Side-chain changes in a minibinder against bleomycin resistance protein

The binder covers a surface of bleomycin resistance protein made mostly of loops, where aromatic rings and prolines lie among charged side chains. It is a 68-residue minibinder and meets this surface with its first and second helices.

Target sequence: MTIEFESVIPILRVFDITKADEFYLGYLGFKVDWDHVFDNGPLYRQVSRGGLVLHLSEHHGDGSPGIHVRVAMKGLTAYHAELQTKAYPYMRPGIEEGPVPGTEEIAVIDPFGNRITFCQDKE

Starting binder sequence: SIEENLQEYLDVIRNQVKEAKPGDKPYIEMVKELIEFLEKKLKEAGGYPKIEKELDELQKEIEEIENQ

The two are predicted to dock like this:
């Protein structure tokens, strides 16, 4: 068997699944793949859209709140247009120049301080 | 523990209040809703006076920012 790494799955700390669903499902357009709850304990959830997979965790031990994830993608302009059609009331981000010349990005912040920057090369 | 999780959520809200800017009404509204939600969780958990007091102080802070 050859060792092959396929992808990274970030774990994002959340503190309320209803507010998380409004952001990740309603705004960003992710789907719930599965939930995991032990004996009335905190929720652990996988959400995805296309090739992007995130874990949302209410568990205290799953790392610090407020991480920053950068997501390389294609179709940033189309995603921006989609986000502009949503009824999410807390932000309307624009496309901005990225930190590297020739790149562009959209940054969003969830209700728990987690930041996701969607980025691509221009054109 | 429940209390540790509630404290972490309070810490998140504290940071959000620190980042709030006068005139950013959508962001301020989000922070106010998070405060209300944590208040509900504290009642459901049976009350945590220290966390509740800090949350009341944050509520006053965000209202002051809103009114600037």
């Amino acid at each position: 068997m050859t060792i092959e790494f396929e992808s990274v799955i970030p774990i994002l700390r959340v503190f309320d699944i209803t507010k998380a669903d409004e952001f990740y499902l309603g705004y960003l357009g992710f789907k719930v793949d599965w939930d995991h709850v032990f004996d009335n304990g905190p929720l652990y959830r996988q959400v995805s859209r296309g090739g992007l997979v995130l874990h949302l965790s209410e568990h205290h031990g799953d790392g610090s709140p407020g991480i920053h994830v950068r997501v390389a993608m294609k179709g940033l302009t189309a995603y921006h247009a989609e986000l502009q059609t949503k009824a999410y009331p807390y932000m309307r981000p624009g496309i901005e120049e990225g930190p590297v010349p020739g790149t562009e990005e959209i940054a969003v912040i969830d209700p728990f301080g987690n930041r996701i920057t969607f980025c691509q090369d221009k054109e | 523990s429940i209390e540790e999780n509630l404290q972490e959520y309070l810490d998140v809200i504290r940071n959000q209040v620190k980042e709030a800017k006068p005139g950013d009404k959508p962001y301020i509204e989000m922070v106010k809703e998070l405060i209300e939600f944590l208040e509900k969780k504290l009642k459901e958990a049976g009350g945590y006076p220290k966390i509740e007091k800090e949350l009341d102080e944050l509520q006053k802070e965000i209202e002051e920012i809103e009114n600037q």

Every structure and every effect on binding described here comes from computation rather than experiment. Each mutant carries one mutation and is compared with the parent sequence, meaning the best design up to that point. A mutation is carried forward only where stated.

1. The first mutant has glutamine in place of Glu8, a helix 1 residue that forms a salt bridge with the target's Arg13, hydrogen-bonds to its His60 and touches its Phe15. The modelled interface is essentially unchanged. Glutamine hydrogen-bonds to Arg13 and the His60 backbone, suggesting that a neutral polar group can stand in for the charge.

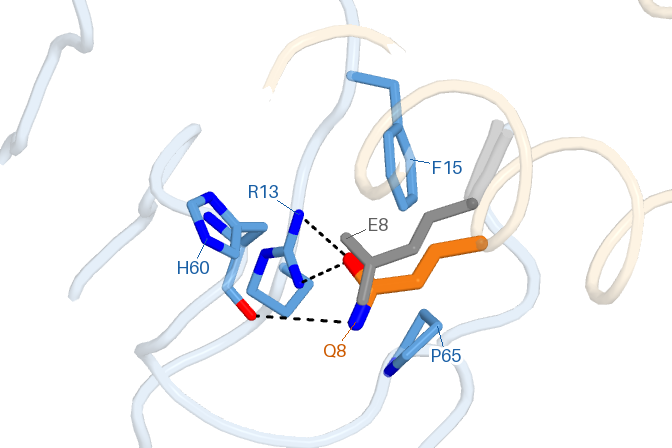
Glutamine (orange) in place of the binder's Glu8 (gray), with target residues Arg13, Phe15, His60 and Pro65 in blue. Each close-up shows one of several predicted models, with close polar atoms joined by dashes; a bond that most other predictions lack is treated as absent in the text.

2. In helix 2, aspartate goes in place of Pro26, which rests against the target's Tyr90. The mutation is predicted to be harmless. Aspartate keeps that contact, and a salt bridge appears between binder Lys41 and target Asp16 without evident benefit.

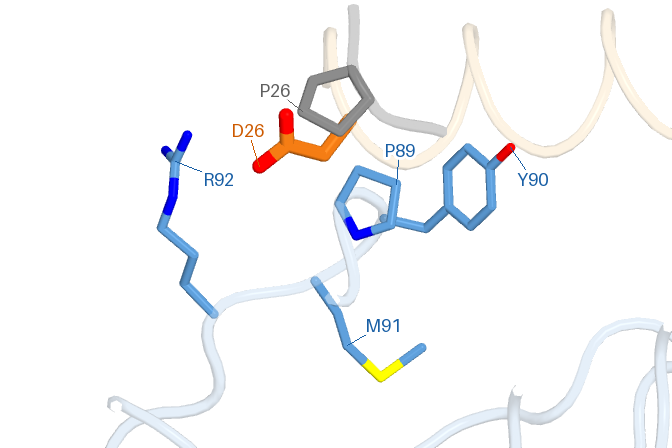
Aspartate in place of Pro26, with target residues Pro89, Tyr90, Met91 and Arg92.

3. Serine in place of Glu8 shortens the side chain that reaches the target's Arg13, Phe15 and His60. The modelled interaction gets weaker. No reliable bound arrangement emerges, so contacts cannot explain the result. Since glutamine is tolerated, length may matter more here than charge.

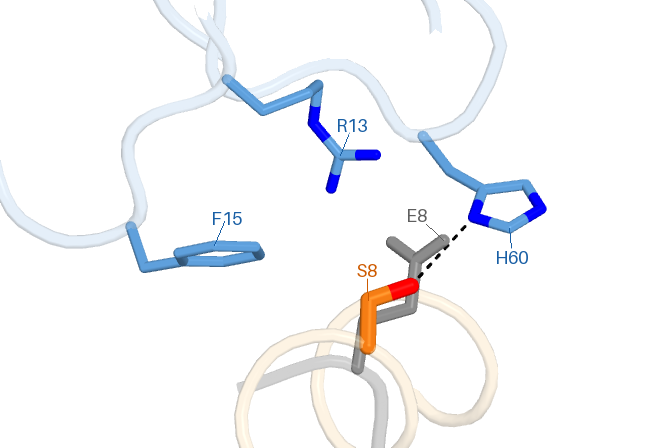
Serine in place of Glu8, with target residues Arg13, Phe15 and His60.

4. This mutant carries serine in place of Gln16, a helix 1 residue that only grazes the target from Asp110 to Gly113. Predicted stability stays about the same. Serine makes no lasting contact with the target, and there was probably little to lose.

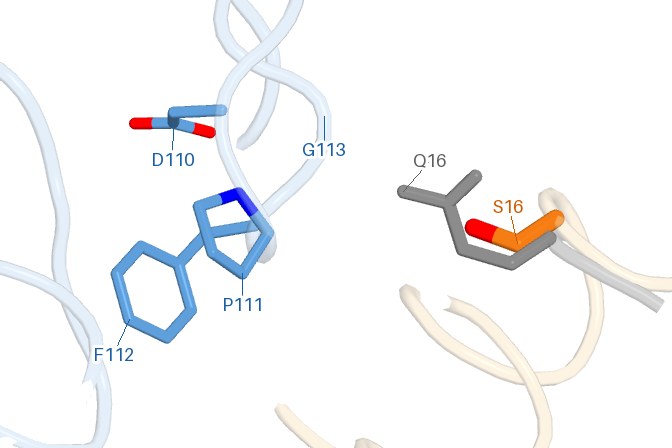
Serine in place of Gln16, beside the target's Asp110, Pro111, Phe112 and Gly113.

5. Glutamate goes in place of Met30, which lies against the target's Tyr90 and Pro111 from helix 2. This is predicted to destabilize the complex. The mutant cannot be placed on the target with confidence, so its contacts are unknown, but burying a charge between two rings would plausibly be costly.

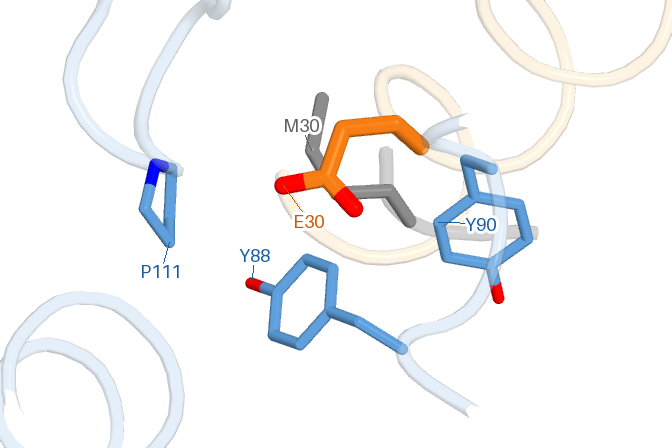
Glutamate in place of Met30, with target residues Tyr88, Tyr90 and Pro111.

6. Farther along helix 2 comes isoleucine in place of Phe37, whose ring touches the target's Asp16. The modelled interface improves greatly, and this mutant becomes the parent sequence. Isoleucine contacts both Asp16 and Lys19 of the target, while binder Lys41 forms a salt bridge with Asp16. That bridge also appears in mutant 2 without a gain, so the fit of the compact, branched side chain is the likelier cause.

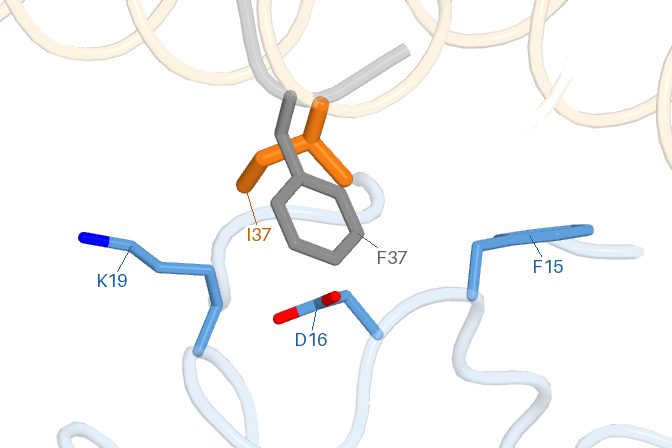
Isoleucine in place of Phe37, with target residues Phe15, Asp16 and Lys19.

7. Aspartate in place of Glu33 shortens a helix 2 residue that forms a salt bridge with the target's Lys19 and a hydrogen bond with its Tyr90. The mutation is predicted to be helpful and is carried forward. Aspartate keeps the hydrogen bond but loses Lys19, so the contacts do not explain the gain. A shorter side chain may give up less freedom on binding.

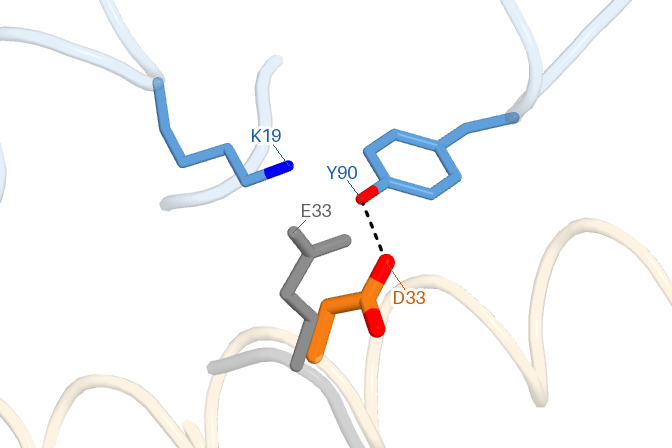
Aspartate in place of Glu33, near the target's Lys19 and Tyr90.

8. Next is asparagine in place of Leu34, a helix 2 residue that leans on the target's Pro111. The modelled interaction gets stronger, and Asn34 joins the parent sequence. Its amide hydrogen-bonds to the Pro111 backbone, while binder Asp33 pairs with target Lys19 and binder Tyr9 regains contact with target Phe112. Loops often leave backbone groups free, and asparagine probably benefits by bonding to one, as a leucine side chain cannot.

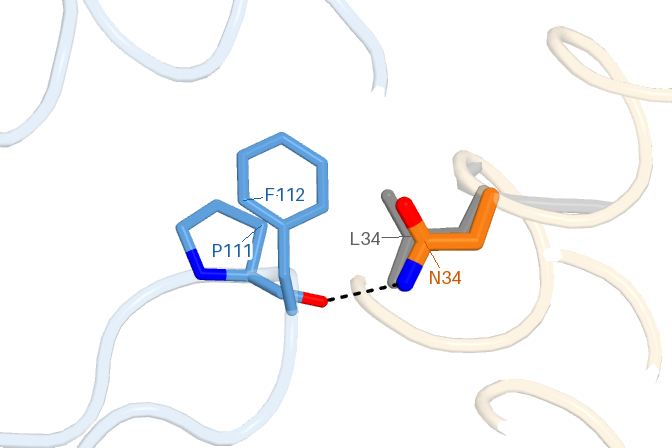
Asparagine in place of Leu34, with target residues Pro111 and Phe112.

9. On helix 1, valine goes in place of Tyr9, whose ring meets the target's Phe15 and Phe112. The modelled interface deteriorates sharply. Valine reaches only Phe15, and other contacts shift, with binder Glu8 losing Phe15 and binder Asn5 losing its bond to the backbone of target Glu58. A large side chain seems necessary to span both phenylalanines.

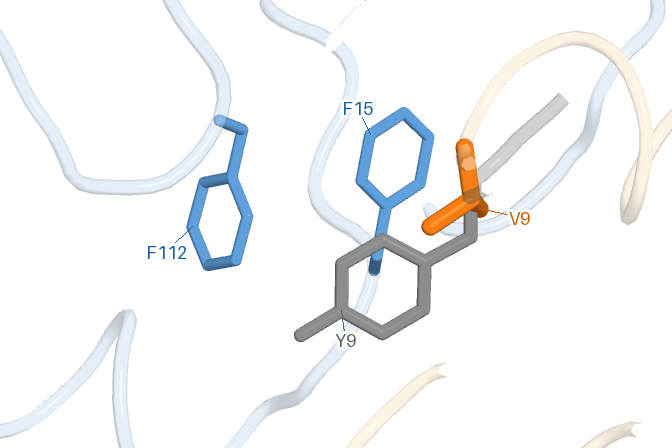
Valine in place of Tyr9, beside the target's Phe15 and Phe112.

10. Tryptophan in place of Val12 enlarges a helix 1 residue nestled among the target's Phe15, Pro65 and Phe112. The mutation is predicted to be harmful. Tryptophan reaches target Gly113 and hydrogen-bonds to the backbone of target Pro111, but it loses Pro65, and binder Asn5 lets go of target Glu58. The bulky ring may nudge the helix out of position.

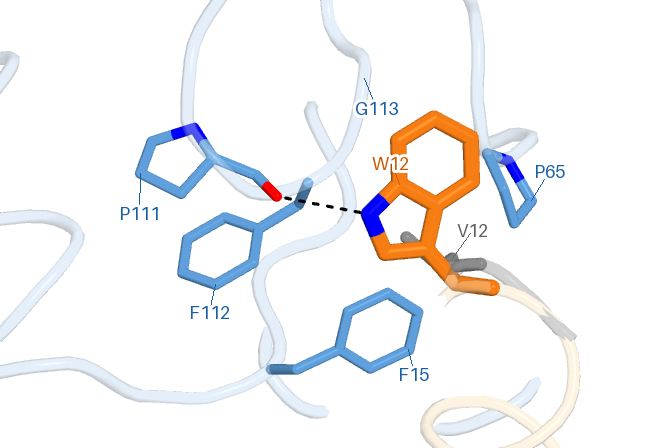
Tryptophan in place of Val12, with target residues Phe15, Pro65, Pro111, Phe112 and Gly113.

11. This mutant has proline in place of Asp33, which now holds the target's Lys19 by a salt bridge and its Tyr90 by a hydrogen bond. The modelled interaction gets much weaker. Proline scarcely reaches either partner, and binder Asn5 again loses target Glu58. Besides removing the carboxylate, proline may distort helix 2, since it has no backbone amide hydrogen.

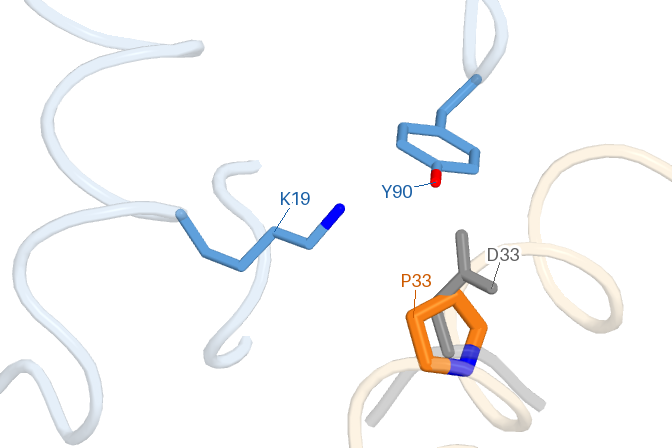
Proline in place of Asp33, with target residues Lys19 and Tyr90.

12. Lysine goes in place of Ile37, which sits against the target's Asp16 and Lys19. The mutation is predicted to destabilize the complex. Lysine touches the same pair but forms no salt bridge, and binder Asp33 loses its hold on target Tyr90. A positive charge beside Lys19 may unsettle this polar cluster.

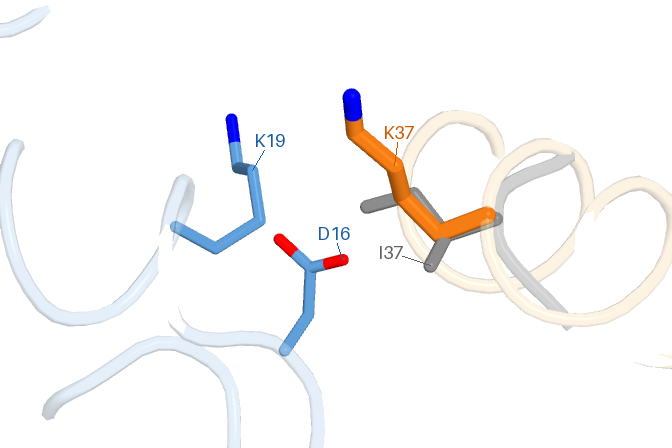
Lysine in place of Ile37, near the target's Asp16 and Lys19.

13. Near the start of helix 1 comes glutamine in place of Glu4, which touches the target's His60. The modelled interaction holds level. Glutamine keeps the contact and adds a hydrogen bond to His60, perhaps worth little at an edge where water competes.

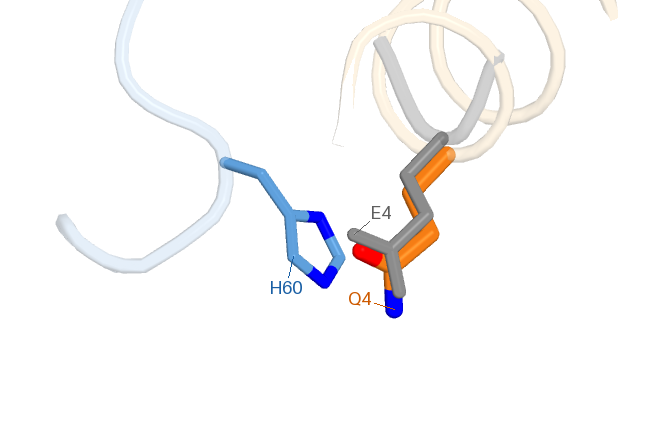
Glutamine in place of Glu4, with the target's His60.

14. Leucine in place of Glu29 removes a charge from helix 2 where it meets the target's Tyr90. The mutation is predicted to be harmless. Leucine also lies against the ring, apparently gaining nothing from being nonpolar.

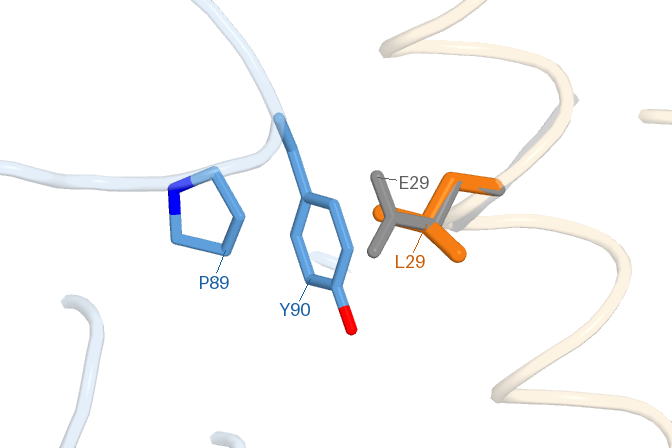
Leucine in place of Glu29, with target residues Pro89 and Tyr90.

15. Glutamine in place of Glu29 offers the target's Tyr90 a neutral neighbour of similar size. The modelled interface neither improves nor deteriorates. Glutamine only brushes the ring, which suggests that this contact contributes little.

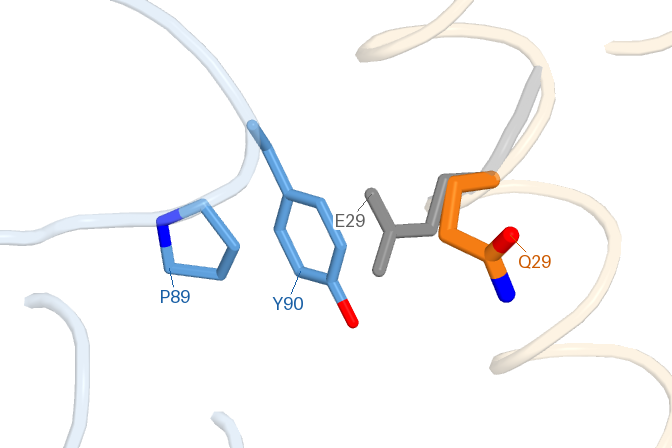
Glutamine in place of Glu29, beside the target's Pro89 and Tyr90.

16. Alanine in place of Glu29 trims the side chain touching the target's Tyr90 to a methyl group. Predicted stability hardly moves. Alanine makes only marginal contact, so Tyr90 is probably held mainly by other binder residues.

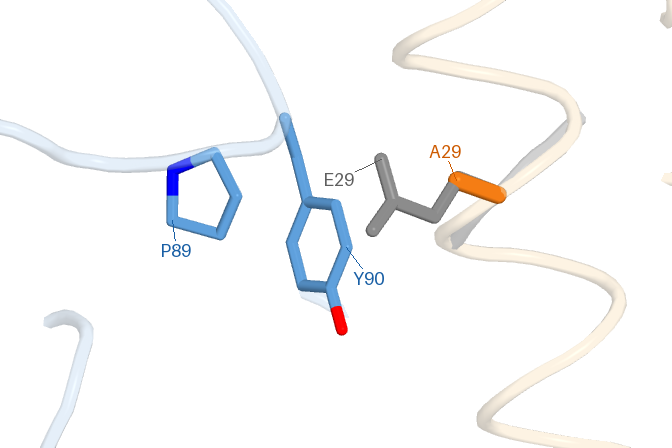
Alanine in place of Glu29, with target residues Pro89 and Tyr90.

The best design in the series is mutant 8, with aspartate in place of Glu33, asparagine in place of Leu34 and isoleucine in place of Phe37. Its interface is modelled with confidence, and its complex is predicted to be far more stable than the starting one.

Final binder sequence: SIEENLQEYLDVIRNQVKEAKPGDKPYIEMVKDNIEILEKKLKEAGGYPKIEKELDELQKEIEEIENQ

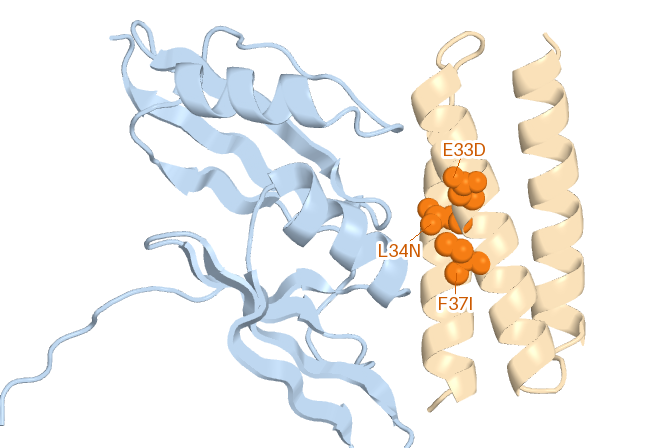
The whole final complex, with the target pale blue, the binder pale orange and the side chains that differ from the start as orange spheres.

On binder helix 1, the predictions favor a long polar side chain at position 8 for the target's Arg13 and His60, a large ring at 9 across its Phe15 and Phe112, and a small nonpolar residue at 12 beside its Pro65.

On helix 2, they favor a nonpolar residue such as methionine at 30 against the target's Tyr90 and Pro111, and a short acid at 33 for its Lys19 and Tyr90. They also favor a hydrogen-bonding amide at 34 for the target's Pro111 backbone and a compact aliphatic residue at 37 against its Asp16 and Lys19.

Binder positions 4, 16, 26 and 29 tolerate the replacements tried. The predictions argue against shrinking positions 8 or 9, or placing a bulky ring at 12, an acid at 30, proline at 33, or phenylalanine or lysine at 37.